Client: This site on a response regulator from an Ignavibacteria bacterium mixes greasy side chains with acids, amides and loop backbone. A nanobody has to cover the grease without leaving polar groups buried and unpaired.

The target sequence is: MKRKKILLVEDEKAIQILIVYNLKKFGLEVELKENAESALEYLNHQTDYPDLIISDVLLPGMNGVNFCKVLKNTSEISEIPFILLSSVDYDFYRDGAASAGADLFMTKPFRIKDFLNAINELGIN

The starting nanobody is: EVQLVESGGGLVQPGGSLRLSCAASGRISNVNDVGWYRQAPGKGRELVAGIMVGIDFSGYADSVKGRFTISRDNAKNTLYLQMNSLRPEDTAVYYCAFRVSYYSGGRPGYDLYWGQGTLVTVSS

Here is the predicted structure of the unmutated complex.
């Protein structure tokens, strides 16, 4: 009945369009923010939190790994699944993401099928 | 605009220690991560140790875990690598690198700044 809601933090327009289109086509609501700071402000004013947070690692200002760590240390929000997207695939970044509490780390480019399957595996749909 | 200068390399016997320094100058903002890389003769450049800025996470290549320690002095804009229990396999040119995020023309990106390198030779 109620659609699941995704908070997407992505500053690259082409990637925004691709992800938002496919999430909406998959039946999900999307709240888009272009940086971690605006995402934090949004979350601080919610009584109905998103069901999933997806963030790029490399953002202007606060990077996505730091953003993840902040949210995972915030009791009301820490249980929300968090996916980090990265164009850089070093073990160092994967390990840093895990250390920050990310539920999934995915490299770009990714196949849309794999992306949607990962969301299903987290129980969102 | 960012200049990185490594120092502390040299010739050392197996089992010895060296401390590498990387002094950064110029405008340093929006640093995502910093690290030490090395390139042995005939090999590609590999990450040895890194720090993710902002989450206080340090990571190491398996080959150096327990022997090398990366650290940072933000007041001096200096990155260090303490190398203990050195082995002949650690012989390489060591480079520091700063990955800096930028936002130009509505597009995010990264620049990876490199120093000129400092040679470490571990030999009897």
């Amino acid at each position: 009945m109620k659609r699941k809601k995704i908070l997407l933090v992505e500053d690259e327009k082409a990637i925004q369009i691709l992800i938002v289109y496919n999430l909406k086509k998959f039946g999900l609501e999307v709240e888009l923010k272009e940086n971690a700071e605006s995402a934090l402000e949004y979350l601080n004013h919610q009584t109905d939190y998103p069901d999933l947070i997806i963030s790029d690692v490399l953002l202007p200002g606060m990077n996505g790994v730091n953003f993840c760590k902040v949210l995972k240390n915030t009791s009301e929000i820490s249980e929300i699944p968090f996916i980090l997207l990265s164009s850089v695939d070093y073990d160092f970044y994967r390990d840093g993401a895990a250390s920050a509490g990310a539920d999934l780390f995915m490299t770009k480019p990714f196949r849309i099928k794999d992306f949607l399957n990962a969301i299903n595996e987290l129980g969102i749909n | 605009e960012v200049q990185l200068v490594e120092s502390g390399g040299g010739l050392v016997q197996p089992g010895g220690s060296l401390r590498l320094s990387c002094a950064a100058s110029g405008r340093i903002s929006n640093v995502n991560d910093v690290g030490w890389y090395r390139q042995a003769p005939g090999k590609g450049r590999e990450l040895v140790a890194g720090i993710m800025v902002g989450i206080d996470f340090s990571g190491y290549a398996d080959s150096v875990k327990g022997r090398f320690t990366i650290s940072r002095d933000n007041a001096k804009n200096t990155l260090y690598l303490q190398m203990n229990s050195l082995r002949p396999e650690d012989t390489a040119v060591y480079y520091c690198a700063f990955r800096v995020s930028y936002y130009s023309g509505g597009r995010p990106g990264y620049d990876l700044y490199w120093g000129q390198g400092t040679l470490v030779t571990v030999s009897s």

Consultant: None of these binders has been made or assayed; the structures and binding effects are all computed. Numbering runs sequentially along each chain, with no antibody scheme, and every change is in the binder.

Client: Take F57M with P108A. In CDR2, F57 rests on target F92, D95, G96 and S99; in CDR3, P108 lies against target D11 and E12. Is this mutant predicted to bind less well than the starting design?

Consultant: Yes, much weaker binding is predicted, with no reliable pose. Losing a flat aromatic face or proline's rigidity could each matter, but the pair cannot be separated.

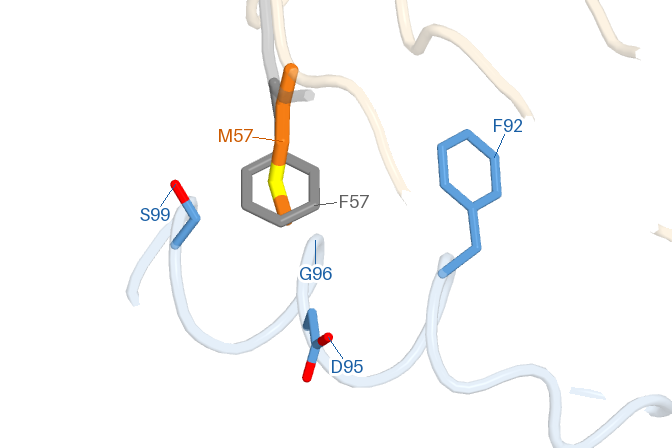
F57M beside target F92, D95, G96 and S99, with the old side chain gray, the new one orange and target residues blue. These views use one predicted model apiece and draw its polar contacts as dashes; the discussion ignores those that don't recur across predictions.

Client: G59 in CDR2 grazes target F92. Is G59L predicted to bind more tightly or more loosely?

Consultant: Far more loosely, by prediction, and its placement is uncertain. Leucine might seem a natural partner for phenylalanine, but this spot may need glycine's small size or backbone freedom.

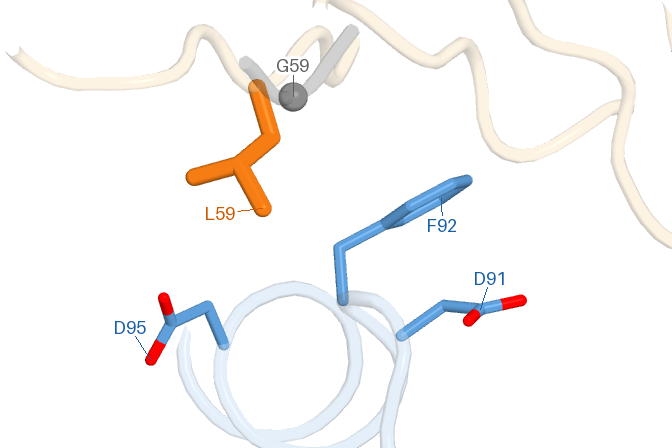
G59L near target D91, F92 and D95.

Client: Should D33T with G59N be avoided? D33 in CDR1 contacts target F92 and Y93, hydrogen bonding to the tyrosine, while G59 just reaches target F92.

Consultant: Yes, predicted binding drops sharply, and no dependable pose emerges. Threonine may fail to replace the carboxylate as an acceptor, and asparagine again fills the glycine position. Either could be responsible.

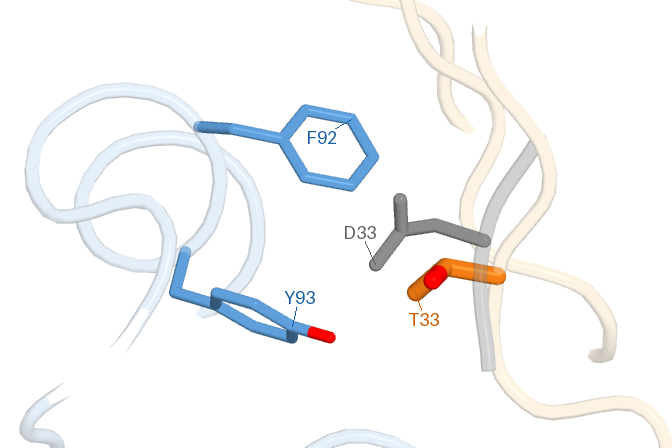
D33T beside target F92 and Y93.

Client: V53 in CDR2 brushes target N63, and R99 in CDR3 packs against and hydrogen bonds to target Y93. Does V53Q with R99K lose or gain computed affinity?

Consultant: It is predicted to lose affinity. The pose is too uncertain to show why, or which change matters.

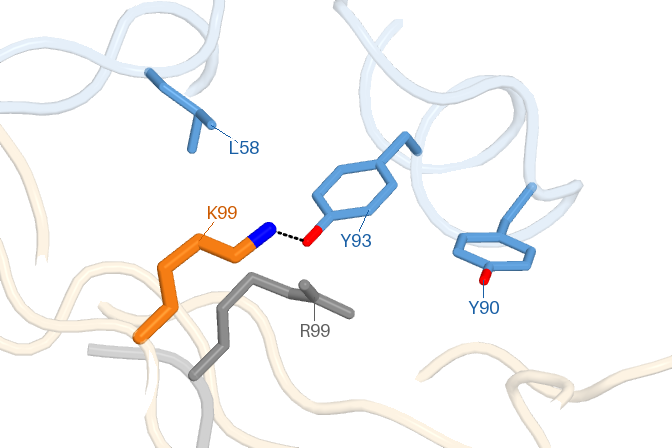
R99K with target L58, Y90 and Y93.

Client: Does G54R with P108R improve or spoil predicted binding? G54 in CDR2 skims target N66, and P108 sits by target D11 and E12.

Consultant: It spoils modelled binding badly, leaving no trustworthy pose. Arginine could in principle pair with those acids, but replacing a glycine and a proline together may disturb the loops. The starting design remains the running best.

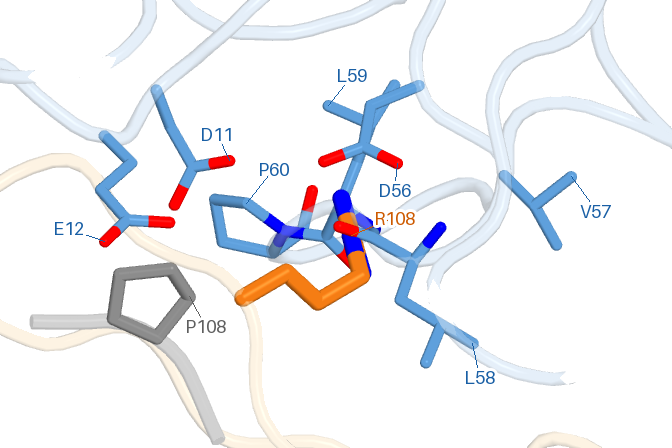
P108R laid onto the earlier pose, near target D11, E12, L58 and P60.

Client: N32 in CDR1 hydrogen bonds to target N63, while S101 in CDR3 has no lasting contact. Would you expect N32D with S101N to bind less well?

Consultant: No, better binding is expected, and both changes carry forward. D32 keeps the bond to target N63 and also packs against it. N101 reaches target G61 and bonds to its backbone. The pose shifts: binder R99 trades its bond to target Y93 for the backbone of target L59, and binder Y103 leaves target P60 to bond with target E37. Better polar pairing along this loop plausibly helps, though neither change earns the credit alone.

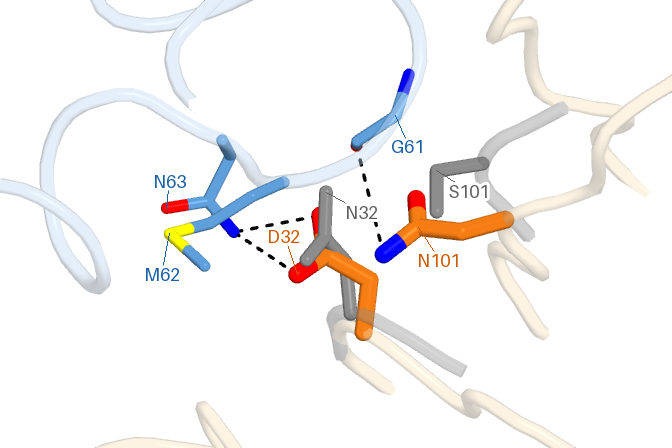
N32D and S101N with target G61, M62 and N63, the old binder laid onto the new pose.

Client: Now Y103 bonds to target E37, and P108 lies on target N35 and P60. Is Y103M with P108R expected to be tighter or looser than the running best?

Consultant: Neither; it is predicted to bind about as well and is not kept. M103 settles on target P60, while R108 only grazes that proline and target D11. In a shifted pose, binder R99 returns to target Y93. One set of contacts seems to compensate for another.

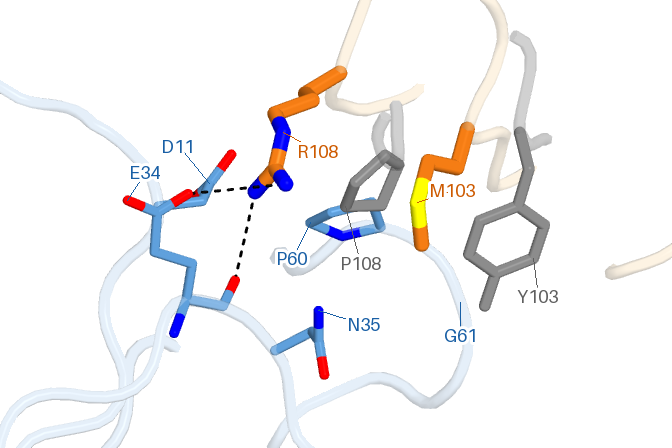
Y103M and P108R near target D11, N35 and P60, the old binder laid onto the new pose.

Client: Should G59R be avoided? The glycine still makes only glancing contact with target F92.

Consultant: Yes, computed binding drops. R59 packs against target F92 and forms a salt bridge with target D95, but the pose moves, and binder R99 and N101 lose their bonds to the backbone of target L59 and G61. The new salt bridge apparently does not pay for the displacement.

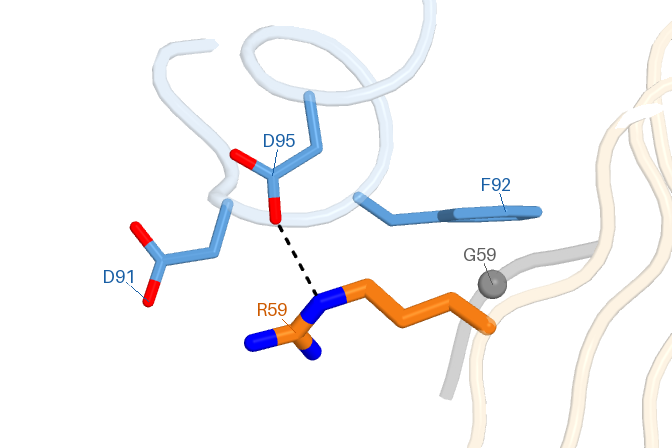
G59R with target D91, F92 and D95.

Client: Does G59Y with Y110R lose or gain modelled affinity? G59 grazes target F92, and Y110 in CDR3 lightly touches target L59 and P60.

Consultant: It loses predicted affinity. Y59 packs against target F92 and R110 against target L58 and L59, yet binder R99 again loses its backbone bond. Bulk at binder position 59 may be unhelpful, as may a charge beside leucines.

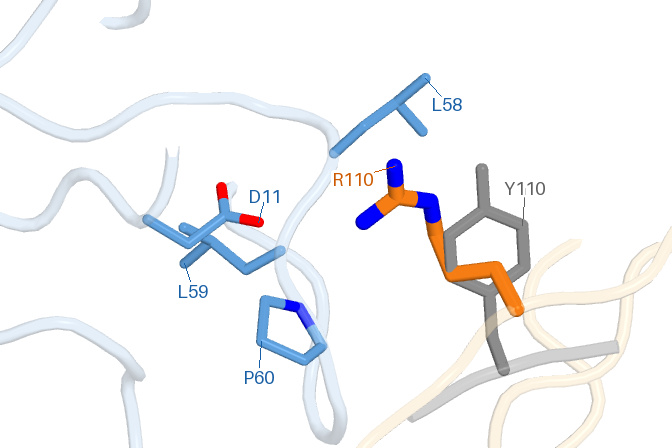
Y110R near target D11, L58, L59 and P60.

Client: G50 and G54 in CDR2 just reach target F92 and N66, respectively. Does G50R with G54S improve or spoil computed binding?

Consultant: It spoils it severely in the prediction, with no credible pose. Arginine may crowd target F92, or the loop may need a backbone shape that glycine adopts most easily.

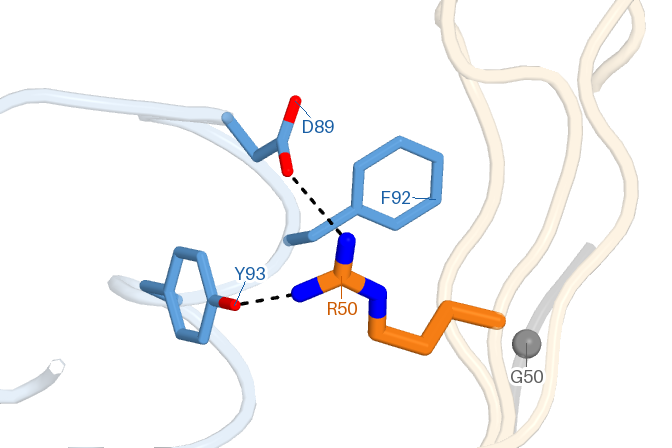
G50R near target D89, F92 and Y93.

Client: D33 hydrogen bonds to target Y93, and N101 to the backbone of target G61. Is D33N with N101R expected to bind less well than the running best?

Consultant: Yes, far weaker binding is predicted. N33 hardly meets the tyrosine, and R101 touches target G61 without bonding to it. Both hydrogen bonds disappear, which suggests that charge and reach matter here more than polarity alone.

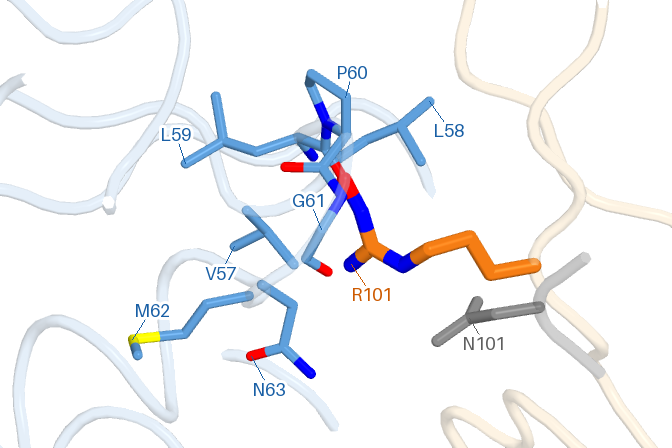
N101R near target P60, G61 and N63, the old binder laid onto the new pose.

Client: V31 in CDR1 has no persistent target contact, while M52 in CDR2 nestles among target V65, F92, Y93 and G96. Is V31I with M52F predicted to be tighter or looser?

Consultant: Tighter, the prediction says, so this becomes the running best. F52 keeps those neighbors and adds target N63, while I31 stays clear of the target. In the binder's framework, D62 gains a backbone hydrogen bond to target D91, and K65 a salt bridge with target D95. A rigid ring probably fills this hydrophobic patch better, although I31 could contribute indirectly.

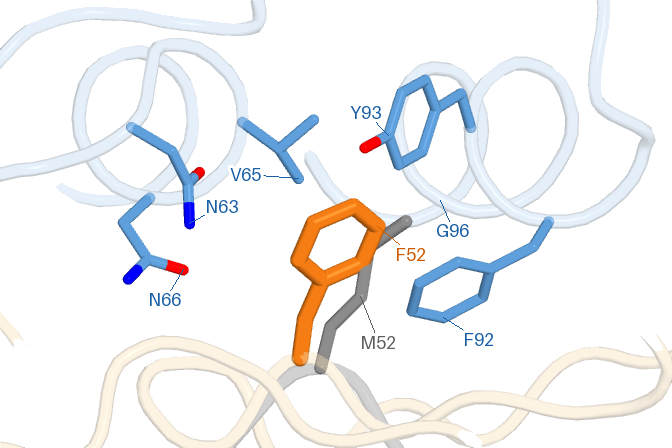
M52F among target N63, V65, F92, Y93 and G96.

Client: Should R99K on its own be avoided? In this design, R99 only brushes target L58.

Consultant: No, it boosts predicted binding and is kept. K99 packs against target L58 and bonds to the backbone of target L59 and G61. Binder D32 also gains a bond to the backbone of target N63, while losing one to target N66. Lysine's compact ammonium group may fit among the loop's carbonyls better than a broad guanidinium. Its earlier loss could reflect V53Q or the different background.

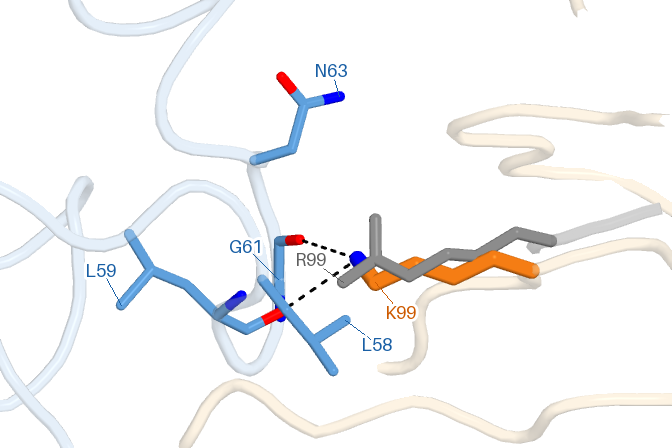
R99K with target L58, L59, G61 and N63.

Client: I55 in CDR2 leans on target N66 and K69, and F57 covers target F92, D95, G96 and S99. Does I55W with F57W lose or gain computed affinity?

Consultant: A large loss is predicted, and the pose becomes unreliable. Two tryptophans may be more than this helical surface can accommodate, though either alone remains untried.

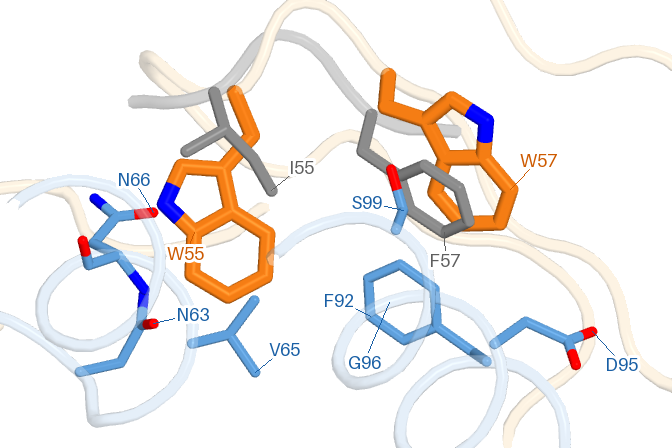
I55W and F57W laid onto the earlier pose, near target N66, F92, D95 and G96.

Client: In CDR3, R107 skims target E34, and P108 lies against target N35, E37 and P60. Does R107K with P108S improve or spoil predicted binding?

Consultant: Modelled binding suffers greatly. K107 has no steady partner, although S108 bonds to target N35 and the backbone of target P60. Elsewhere, bonds are exchanged, and binder I55 and K99 lose their packing against target N66 and L58, respectively. Without proline the loop may be less firmly shaped, but the contacts do not clearly explain so large a loss.

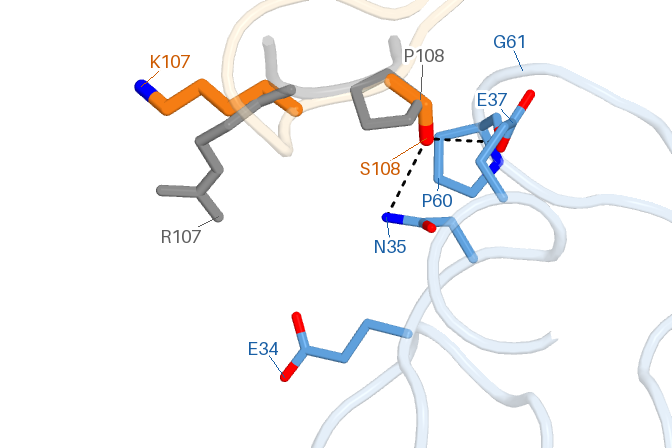
R107K and P108S near target E34, N35, E37 and P60.

Client: Would you expect R107S alone to bind less well, given the arginine's light touch on target E34?

Consultant: No, comparable binding is expected, and the running best stands. S107 makes no lasting contact, so the arginine seems to add little. That points toward P108S in the previous mutant, without proving it.

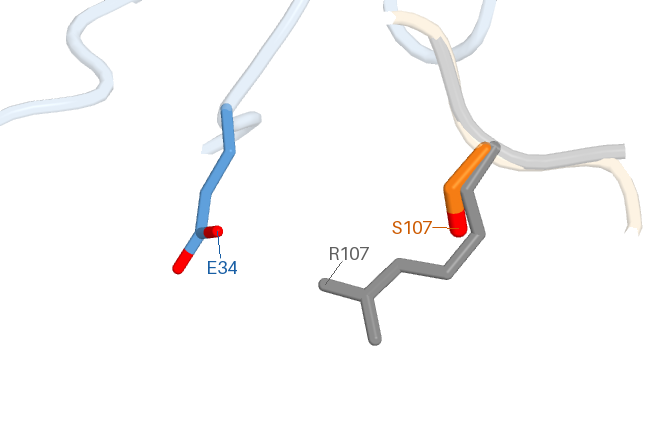
R107S near target E34.

Client: F52 contacts target N63, V65, F92, Y93 and G96, and Y103 bonds to target E37. Is F52M with Y103H expected to be tighter or looser?

Consultant: Much looser, as computed. M52 loses target N63, and H103 finds no steady partner. The framework links to target D91 and D95 also vanish. They arrived alongside F52, which suggests that the ring helps seat the binder, though histidine's shorter reach may share the blame.

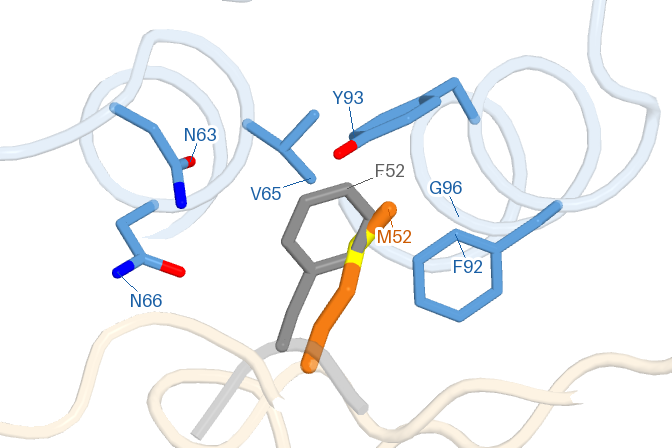
F52M among target N63, V65, F92, Y93 and G96.

Client: Should G50I with P108Y be avoided? G50 grazes target F92, and P108 rests on target N35, E37 and P60.

Consultant: Yes, predicted binding falls steeply, with no convincing pose. Both changes add bulk, and crowding at either position is plausible.

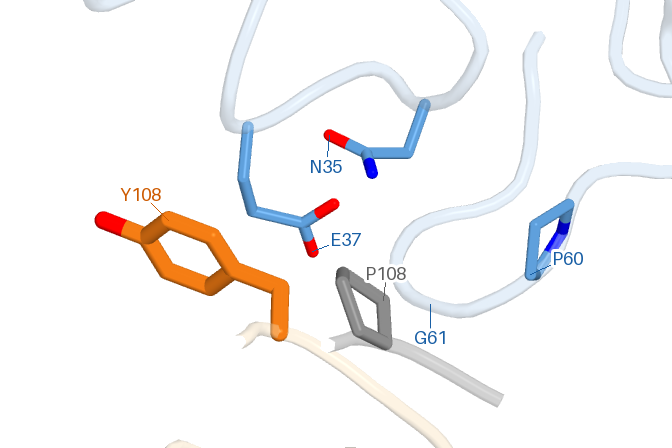
P108Y near target N35, E37, P60 and G61.

Client: Which design is best overall?

Consultant: The one carrying V31I, N32D, M52F, R99K and S101N. It is predicted to bind far better than the start, with a confidently modelled interface.

Its sequence is: EVQLVESGGGLVQPGGSLRLSCAASGRISNIDDVGWYRQAPGKGRELVAGIFVGIDFSGYADSVKGRFTISRDNAKNTLYLQMNSLRPEDTAVYYCAFKVNYYSGGRPGYDLYWGQGTLVTVSS

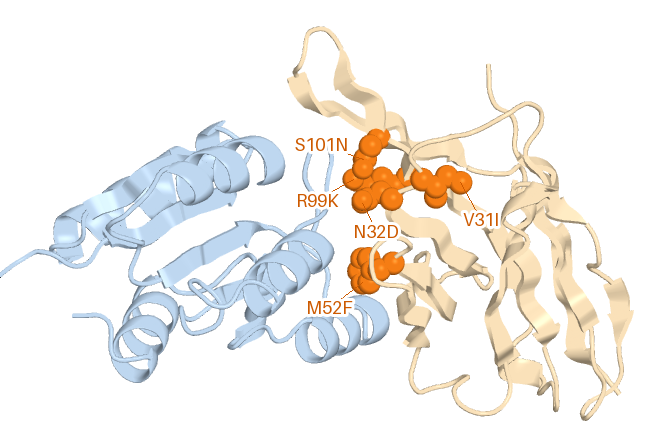
The final complex, with the target pale blue, the binder pale orange and side chains that differ from the start as orange spheres.

Client: What does this target want from a binder?

Consultant: The predictions favor hydrophobic cover on the helices and well-placed hydrogen bonds along the neighboring loop. Binder F52 and F57 supply aromatic faces around target F92 and G96, with I55 against target N66 and K69. The binder's framework helps too: Y37 and L47 meet target Y90, and K65 pairs with target D95.

On the polar side, they favor aspartate at binder position 32 for target N63, lysine at 99 for the backbone of target L59 and G61, and asparagine at 101 for target G61. Binder Y103 bonds to target E37, while P108 and Y110 cover target P60. The evidence is firmest for lysine, which was tried alone.

They argue against replacing binder G59 and, less directly because those changes came in pairs, G50, G54 and D33. Paired tryptophans at binder positions 55 and 57 also fare poorly. Proline is the safer choice at 108, although arginine is tolerated in one combination, and 107 looks forgiving. Above all, they discourage adding a contact at the expense of the bonds to the target's loop backbone.